Scientist: Which surface does this nanobody cover on its target, a DUF1330 domain-containing protein from Hyphomicrobiales?

The target sequence is MHLVQILLPRADNTGRPFGREDFDRVKEDLASRFDGVTAYLQAPAEGQWQDGEQSSTDEIVIFEVMVDDVDLPDWRKRRAELERRFRQDTVIARYMPMALL

The starting nanobody is DVQLVESGGGLVQPGGSLRLSCAASGDISRIYSQGWYRQAPGKQRELVATITRGGRLYYADSVKGRFTISRDNAKNTVYLQMNSLRPEDTAVYYCNAYELKPGLPYDEYWGQGTLVTVSS

In silico complex, binder last:
């Protein structure tokens, strides 16, 4: 089994938050293809650069999907669609081996 | 709850400058981004400039190089420095803020607006 993670920004490049409906659509799209879709809101790590001039405070939403096999072409296509929908140059999508107890 | 109060609007000749201020008060700990919108008579409200909590800046193409957004965290005040003003900059300018809440909800706050008139 594998865990697939998709990391999406909470807000667009102008600093306007995406609505709940935008993330609900991602959840629904994934749930139509896969069992057991989970979304996590991850706050930024504590929070400022050591030099004090800049701070990274962007929040992200992490979608997780458990699959037996990772269909890489399908996941790359899905990532590209999310990049367009969320107006991102790059959406992070990653996978790792896992097992259920 | 967040309150936003704008100031600094007025009448100015073309080529002139104005500085708008937006003082924020209330429970401001979850404010993610703040910015300025404007609405000319008979037009839709449009985004002018934003600054995020992390300091990321955005400007509309129509104001790049002429307008500067900044923030004074000690005063909880966001500024819009407007230089080289043109008649098409005439509008009511609104301060805005987005508050991110736990989970996916967010709130949107608006000031009452301040009128900027650029005319000979």
């Amino acid at each position: 089994m594998h865990l697939v993670q998709i990391l999406l920004p909470r807000a667009d490049n102008t600093g306007r938050p995406f609505g709940r409906e935008d993330f609900d659509r991602v959840k629904e799209d994934l749930a139509s293809r896969f069992d057991g879709v989970t979304a996590y809101l991850q706050a930024p790590a504590e929070g400022q650069w050591q030099d004090g001039e800049q701070s990274s405070t962007d929040e992200i939403v992490i979608f997780e999907v458990m699959v037996d096999d990772v269909d890489l072409p399908d996941w790359r296509k899905r990532r590209a669609e999310l990049e367009r929908r969320f107006r991102q140059d790059t959406v992070i999508a990653r996978y790792m081996p896992m097992a259920l107890l | 709850d967040v309150q936003l109060v704008e100031s600094g609007g007025g009448l100015v000749q073309p080529g002139g400058s104005l500085r708008l201020s937006c003082a924020a008060s209330g429970d401001i700990s979850r404010i993610y981004s703040q910015g300025w919108y404007r609405q000319a008579p008979g037009k839709q409200r449009e985004l002018v400039a934003t600054i995020t909590r992390g300091g990321r800046l955005y400007y509309a193409d129509s104001v790049k190089g002429r307008f500067t957004i900044s923030r004074d965290n000690a005063k909880n005040t966001v500024y819009l420095q407007m230089n080289s003003l043109r008649p098409e900059d005439t509008a009511v300018y609104y301060c805005n803020a987005y508050e991110l809440k736990p989970g996916l909800p967010y709130d949107e706050y608006w000031g009452q607006g301040t009128l900027v008139t650029v005319s000979s």

Colleague: Mainly the target's loop from Arg10 to Pro17, plus Phe23, Asp58 and Glu59. The binder's CDR3 lies along Arg10 and Pro17, while CDR1 and CDR2 meet Thr14, Gly15 and Asp58. Numbering is sequential along each chain, with no antibody scheme. All structures and outcomes here are computed predictions, and none is a measurement.

Scientist: What does the first round, G103D in CDR3, do?

Colleague: It is predicted to be neutral. The binder's Gly103 makes a backbone hydrogen bond to the target's Arg10. Aspartate moves that bond to the target's Arg20 and adds a salt bridge there, apparently an even trade.

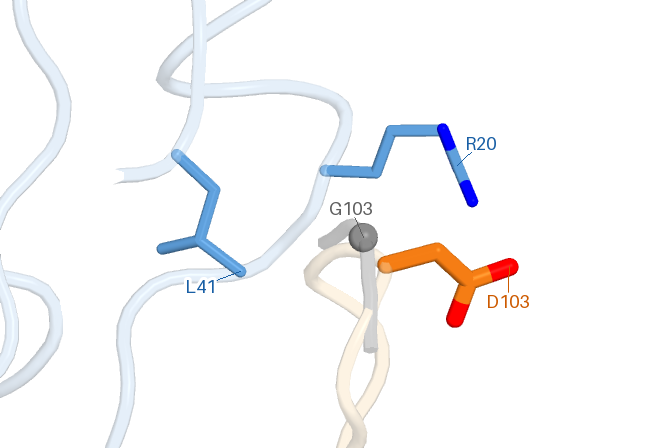
G103D near the target's Arg20 and Leu41, with the old side chain gray, the new one orange and target residues blue. Each close-up shows one of several predicted models, with close polar atoms joined by dashes; the discussion ignores those that don't recur across predictions.

Scientist: And L100S, in the same loop?

Colleague: The modelled interface deteriorates sharply. The binder's Leu100 rests against the target's Arg10, Pro17 and Glu59, and with serine the binder cannot be placed reliably. This design seems to depend on the bulk of that side chain.

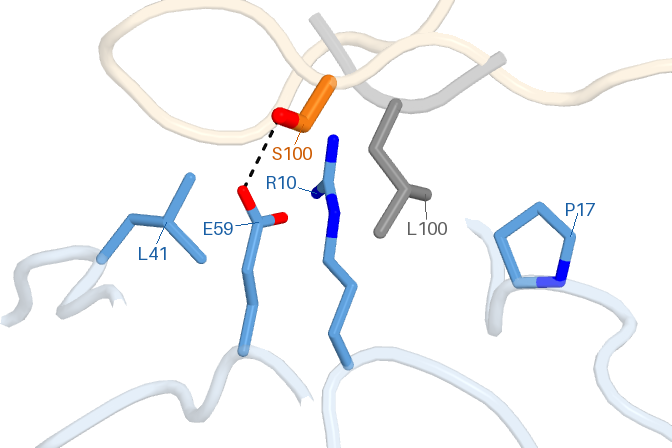
L100S with the target's Arg10, Pro17, Leu41 and Glu59.

Scientist: What about L104Y?

Colleague: It ranks about level with the start. The binder's Leu104 touches the target's Phe23 and bonds to Arg10 through its backbone. Tyrosine keeps both and also reaches Arg20, Leu41 and Val61. There is room for a ring, but the wider contact brings no predicted advantage.

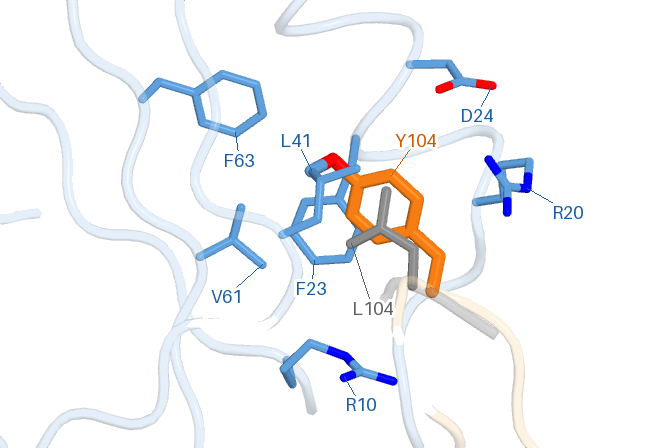
L104Y among target residues including Arg20, Phe23, Leu41 and Val61.

Scientist: How does L100M fare?

Colleague: The modelled interaction is essentially unchanged. Methionine still lies against the target's Arg10 and Pro17, though it leaves Glu59. Another sizeable nonpolar side chain can apparently do leucine's job.

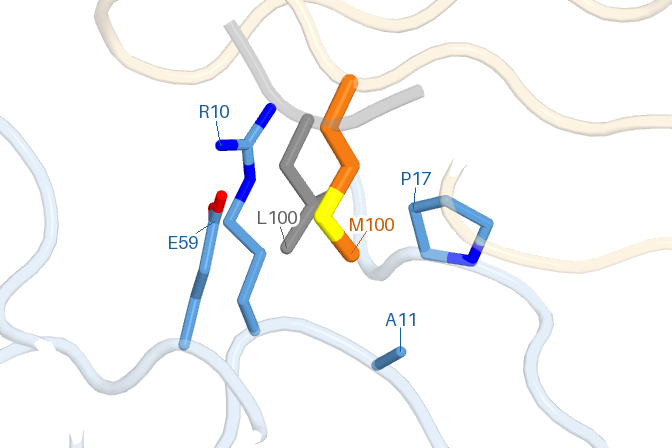
L100M with the target's Arg10, Ala11, Pro17 and Glu59.

Scientist: Suppose L100S and L104Y come together.

Colleague: That is a large predicted loss. Leu100's contacts with the target's Arg10, Pro17 and Glu59 are given up, and no dependable arrangement emerges. The result resembles serine alone, so tyrosine does not make up for it.

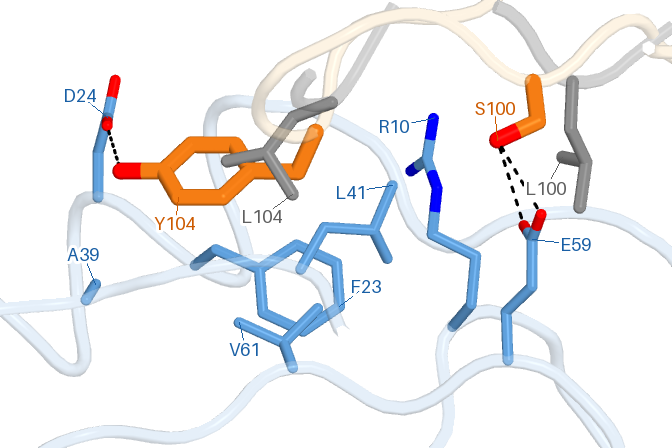
L100S and L104Y with target residues including Arg10, Phe23 and Glu59.

Scientist: What happens with Y98D plus Y106N?

Colleague: The design ranks far lower. Both CDR3 tyrosines lie against the target's Pro17, and Tyr98 also touches and hydrogen-bonds to Arg16. With small polar replacements, the binder's position becomes uncertain. Aromatic rings stack well on proline, so losing them is a plausible cause, though neither mutation can be singled out.

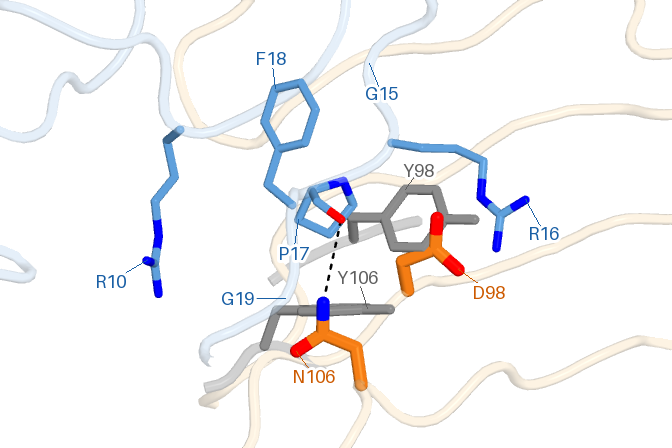
Y98D and Y106N near the target's Arg16, Pro17 and Phe18.

Scientist: And T50N in CDR2, paired with G103D?

Colleague: There is neither a predicted gain nor a loss. The binder's Thr50 hydrogen-bonds to the backbone of the target's Thr14, whereas asparagine simply rests against that residue. Asp103 gives up glycine's bond to Arg10 and only grazes Arg20. The binder's Tyr106 picks up the target's Phe18, while Ser33 loses its packing against Gly15.

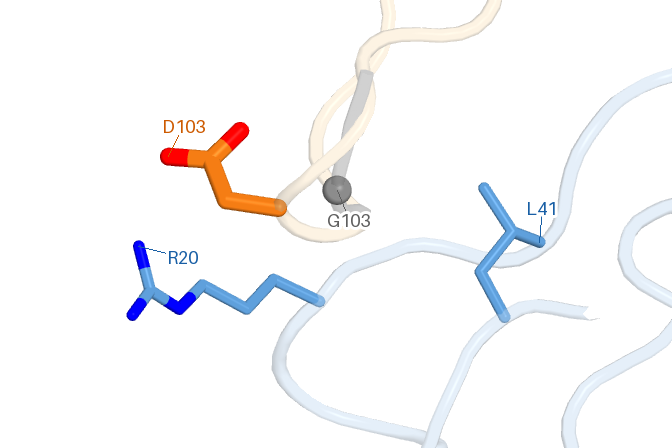
G103D, one mutation of this pair, with the target's Arg20 and Leu41.

Scientist: What does Y106W do?

Colleague: It is predicted to be neutral. Tryptophan preserves the contact with the target's Pro17 and adds a hydrogen bond to the backbone of Phe18. Either aromatic ring seems to serve.

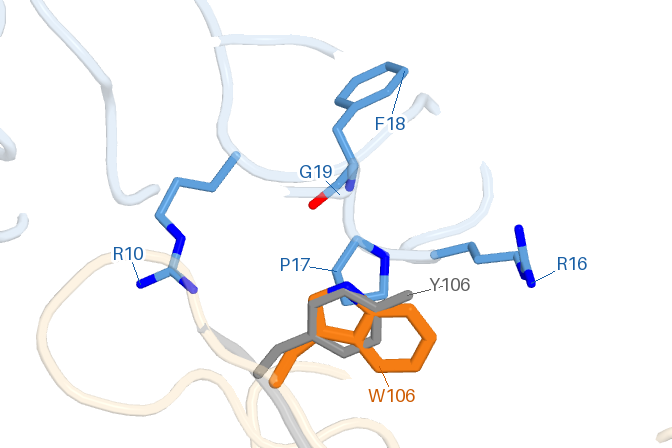
Y106W beside the target's Pro17, Phe18 and Gly19.

Scientist: And R56K, in CDR2?

Colleague: The ranking hardly moves, so the starting design is still the current lead. The binder's Arg56 forms a salt bridge with the target's Asp58, while lysine merely brushes Asn13. That bridge appears dispensable here.

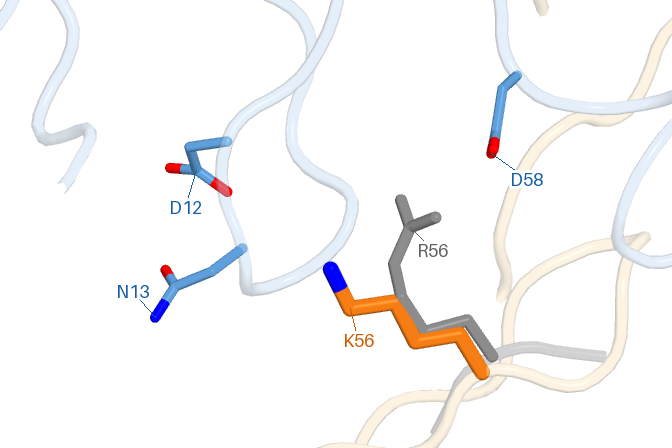
R56K with the target's Asp12, Asn13 and Asp58.

Scientist: What comes of P105D, in CDR3?

Colleague: The modelled interface improves, and this becomes the current lead. Aspartate keeps proline's backbone bond to the target's Arg10, and the changes show up next door. The binder's Leu104 trades its bond to Arg10 for a backbone-to-backbone one with Arg20, and Tyr106 spreads onto the target's Phe18 and Gly19. Removing the rigid proline may let the loop settle, and a negative charge may suit the nearby arginines.

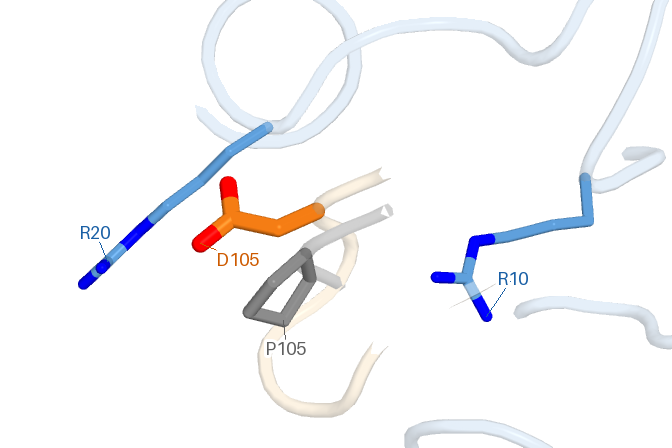
P105D with the target's Arg10 and Arg20.

Scientist: What does G103D do on that background?

Colleague: This time it is a predicted gain, so the current lead now carries both aspartates. The contacts do not explain it: old and new residues alike only skim the target's Arg20, and the binder's Tyr32 loses a hydrogen bond to Asp58. Longer-range attraction to Arg20 is one possibility.

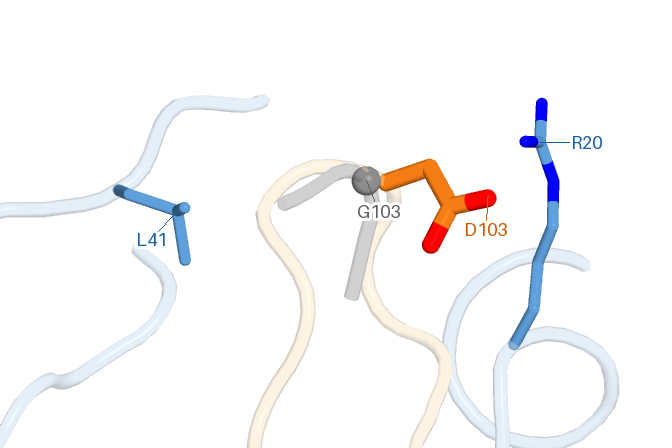
G103D beside the target's Arg20 and Leu41.

Scientist: And L100S with L104Y, added to the current lead?

Colleague: The pair is predicted to be deleterious. Ser100 exchanges leucine's packing against the target's Arg10 and Pro17 for a hydrogen bond to Glu59. Tyr104 keeps Phe23 and Val61 and reaches Ala39, but loses Leu41, and its backbone bond shifts from Arg20 to Arg10. The binder's Tyr32 also slides from Ala11 and Gly15 toward Arg10 and Pro17. Either mutation could be responsible.

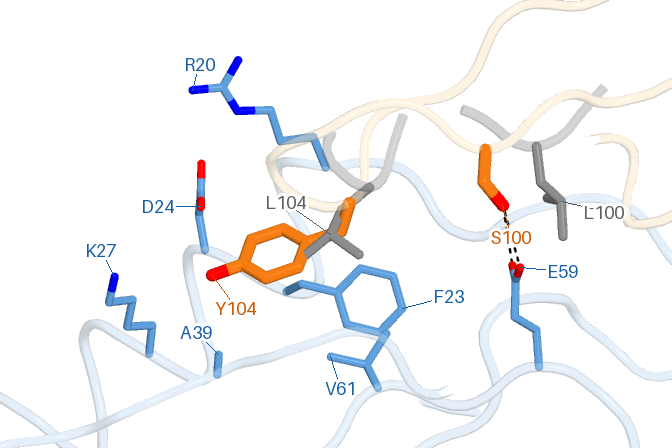
L100S and L104Y with target residues including Arg20, Phe23, Glu59 and Val61.

Scientist: How about S33Q, in CDR1?

Colleague: The modelled interaction gets weaker. Glutamine touches the target's Gly15 and bonds to its backbone just as serine does, but the binder's Thr50 stops packing against Thr14. The longer side chain may nudge the target's loop away, although the contacts say little.

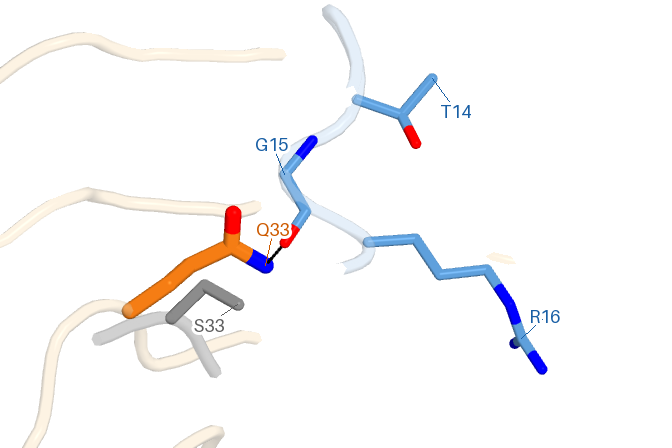
S33Q with the target's Thr14, Gly15 and Arg16.

Scientist: And its neighbour, Y32L?

Colleague: It ranks lower than the current lead. The binder's Tyr32 spans the target's Ala11, Gly15 and Asp58, whereas leucine reaches only Pro17. The binder's Lys101 also loses its backbone bond to Arg10, and Leu104 leaves Val61. New bonds from CDR2 to Asp58 do not compensate, which suggests the ring's breadth matters.

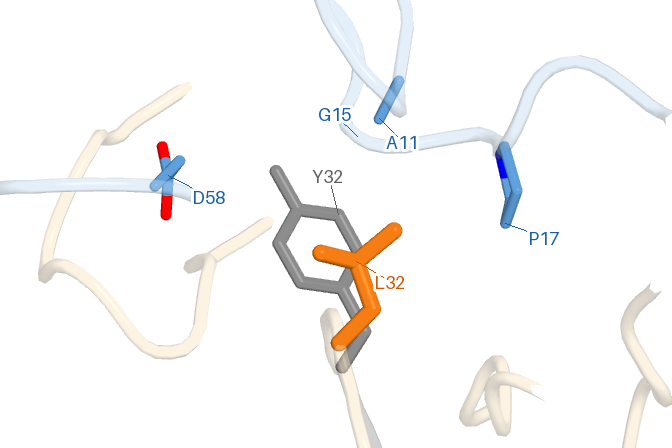
Y32L with the target's Ala11, Gly15, Pro17 and Asp58.

Scientist: What about T50N together with L100S?

Colleague: The modelled interaction gets stronger, and both mutations join the current lead. Asn50 stays against the target's Thr14 without threonine's backbone bond. Ser100 leaves Pro17 but hydrogen-bonds to Arg10 and Glu59. The binder's Arg30 gains a salt bridge with Glu59, and Tyr32 moves onto Arg10 and Glu59, at the cost of packing around Gly15 and Lys101's bond to Arg10.

Serine may work as a polar link once the aspartates help hold CDR3, which would fit its poor showing in the starting design. Neither mutation appears alone on this background, so the credit goes to the pair.

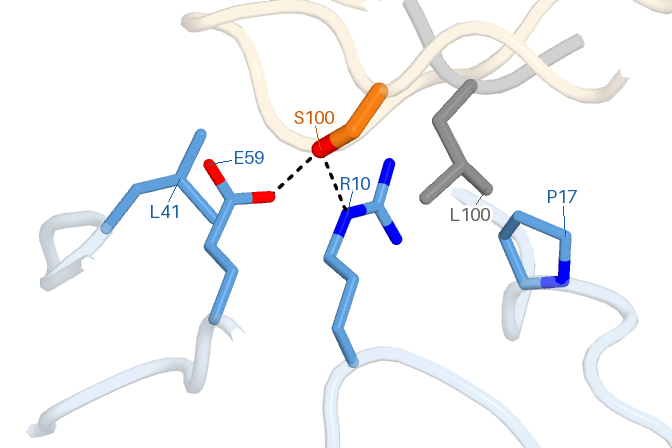
L100S, one mutation of this pair, with the target's Arg10, Pro17, Leu41 and Glu59.

Scientist: What does T52A do, in CDR2?

Colleague: The modelled interface deteriorates. The binder's Thr52 touches and hydrogen-bonds to the target's Asp58, while alanine has no hydroxyl and only faintly contacts Trp49. The binder's Gly54 loses its backbone bond to Asp58 too. Although Arg53 gains a salt bridge with Glu59, the weakened hold on Asp58 probably matters more.

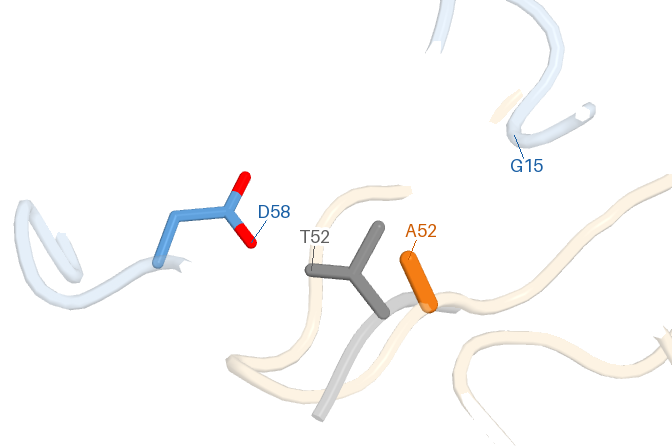
T52A with the target's Gly15 and Asp58.

Scientist: And L104P?

Colleague: That gives a predicted loss. Proline keeps leucine's contacts with the target's Phe23, Leu41 and Val61, but the backbone bond with Arg20 disappears. Proline has no amide hydrogen to donate and restricts the loop, which may explain it. New bonds from the binder's Asp105 to Arg20 are not enough.

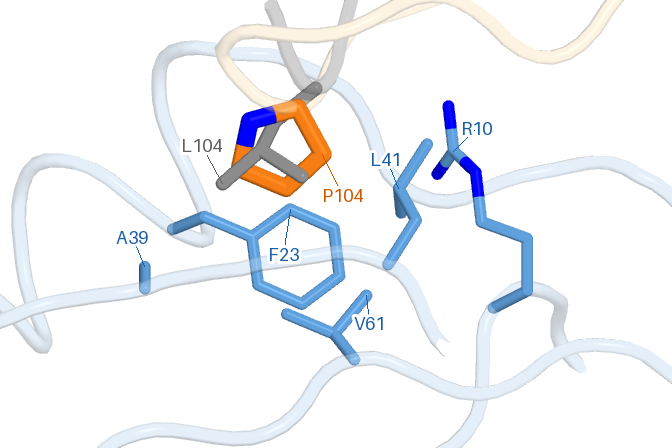
L104P with target residues including Phe23, Leu41 and Val61.

Scientist: So which design ranks highest overall?

Colleague: The one with T50N, L100S, G103D and P105D. It ranks far above the start and has a confidently predicted interface, in which Asp103 forms a salt bridge with the target's Arg20.

Its sequence is DVQLVESGGGLVQPGGSLRLSCAASGDISRIYSQGWYRQAPGKQRELVANITRGGRLYYADSVKGRFTISRDNAKNTVYLQMNSLRPEDTAVYYCNAYESKPDLDYDEYWGQGTLVTVSS

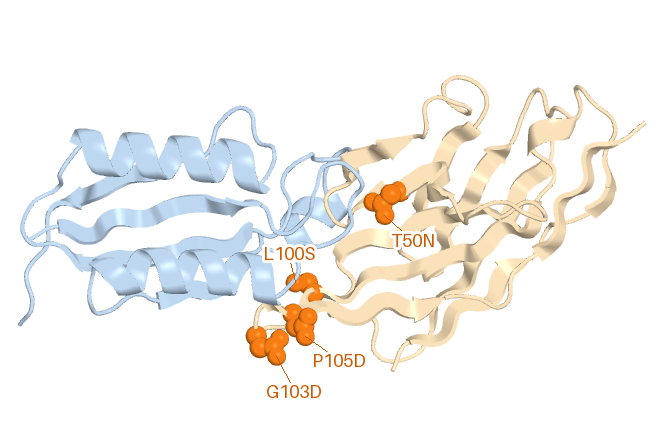
The final complex, with the target pale blue, the binder pale orange and the side chains that differ from the start as orange spheres.

Scientist: What does this target want from a binder?

Colleague: The predictions favor acidic residues at binder positions 103 and 105, near the target's Arg10 and Arg20. Between them, leucine at 104 covers Phe23, Leu41 and Val61 while its backbone bonds to Arg20. They also favor aromatic rings at 98 and 106 over the target's Pro17, a broad tyrosine at 32, a small serine at 33 against Gly15, and threonine at 52 to bond with Asp58. Position 56 accepts arginine or lysine.

Position 100 depends on its surroundings. The starting design calls for leucine or methionine, and serine is favored only alongside Asn50 and both aspartates. The predictions argue against proline at 104, glutamine at 33, leucine at 32, alanine at 52, and replacing both Tyr98 and Tyr106 with small polar residues.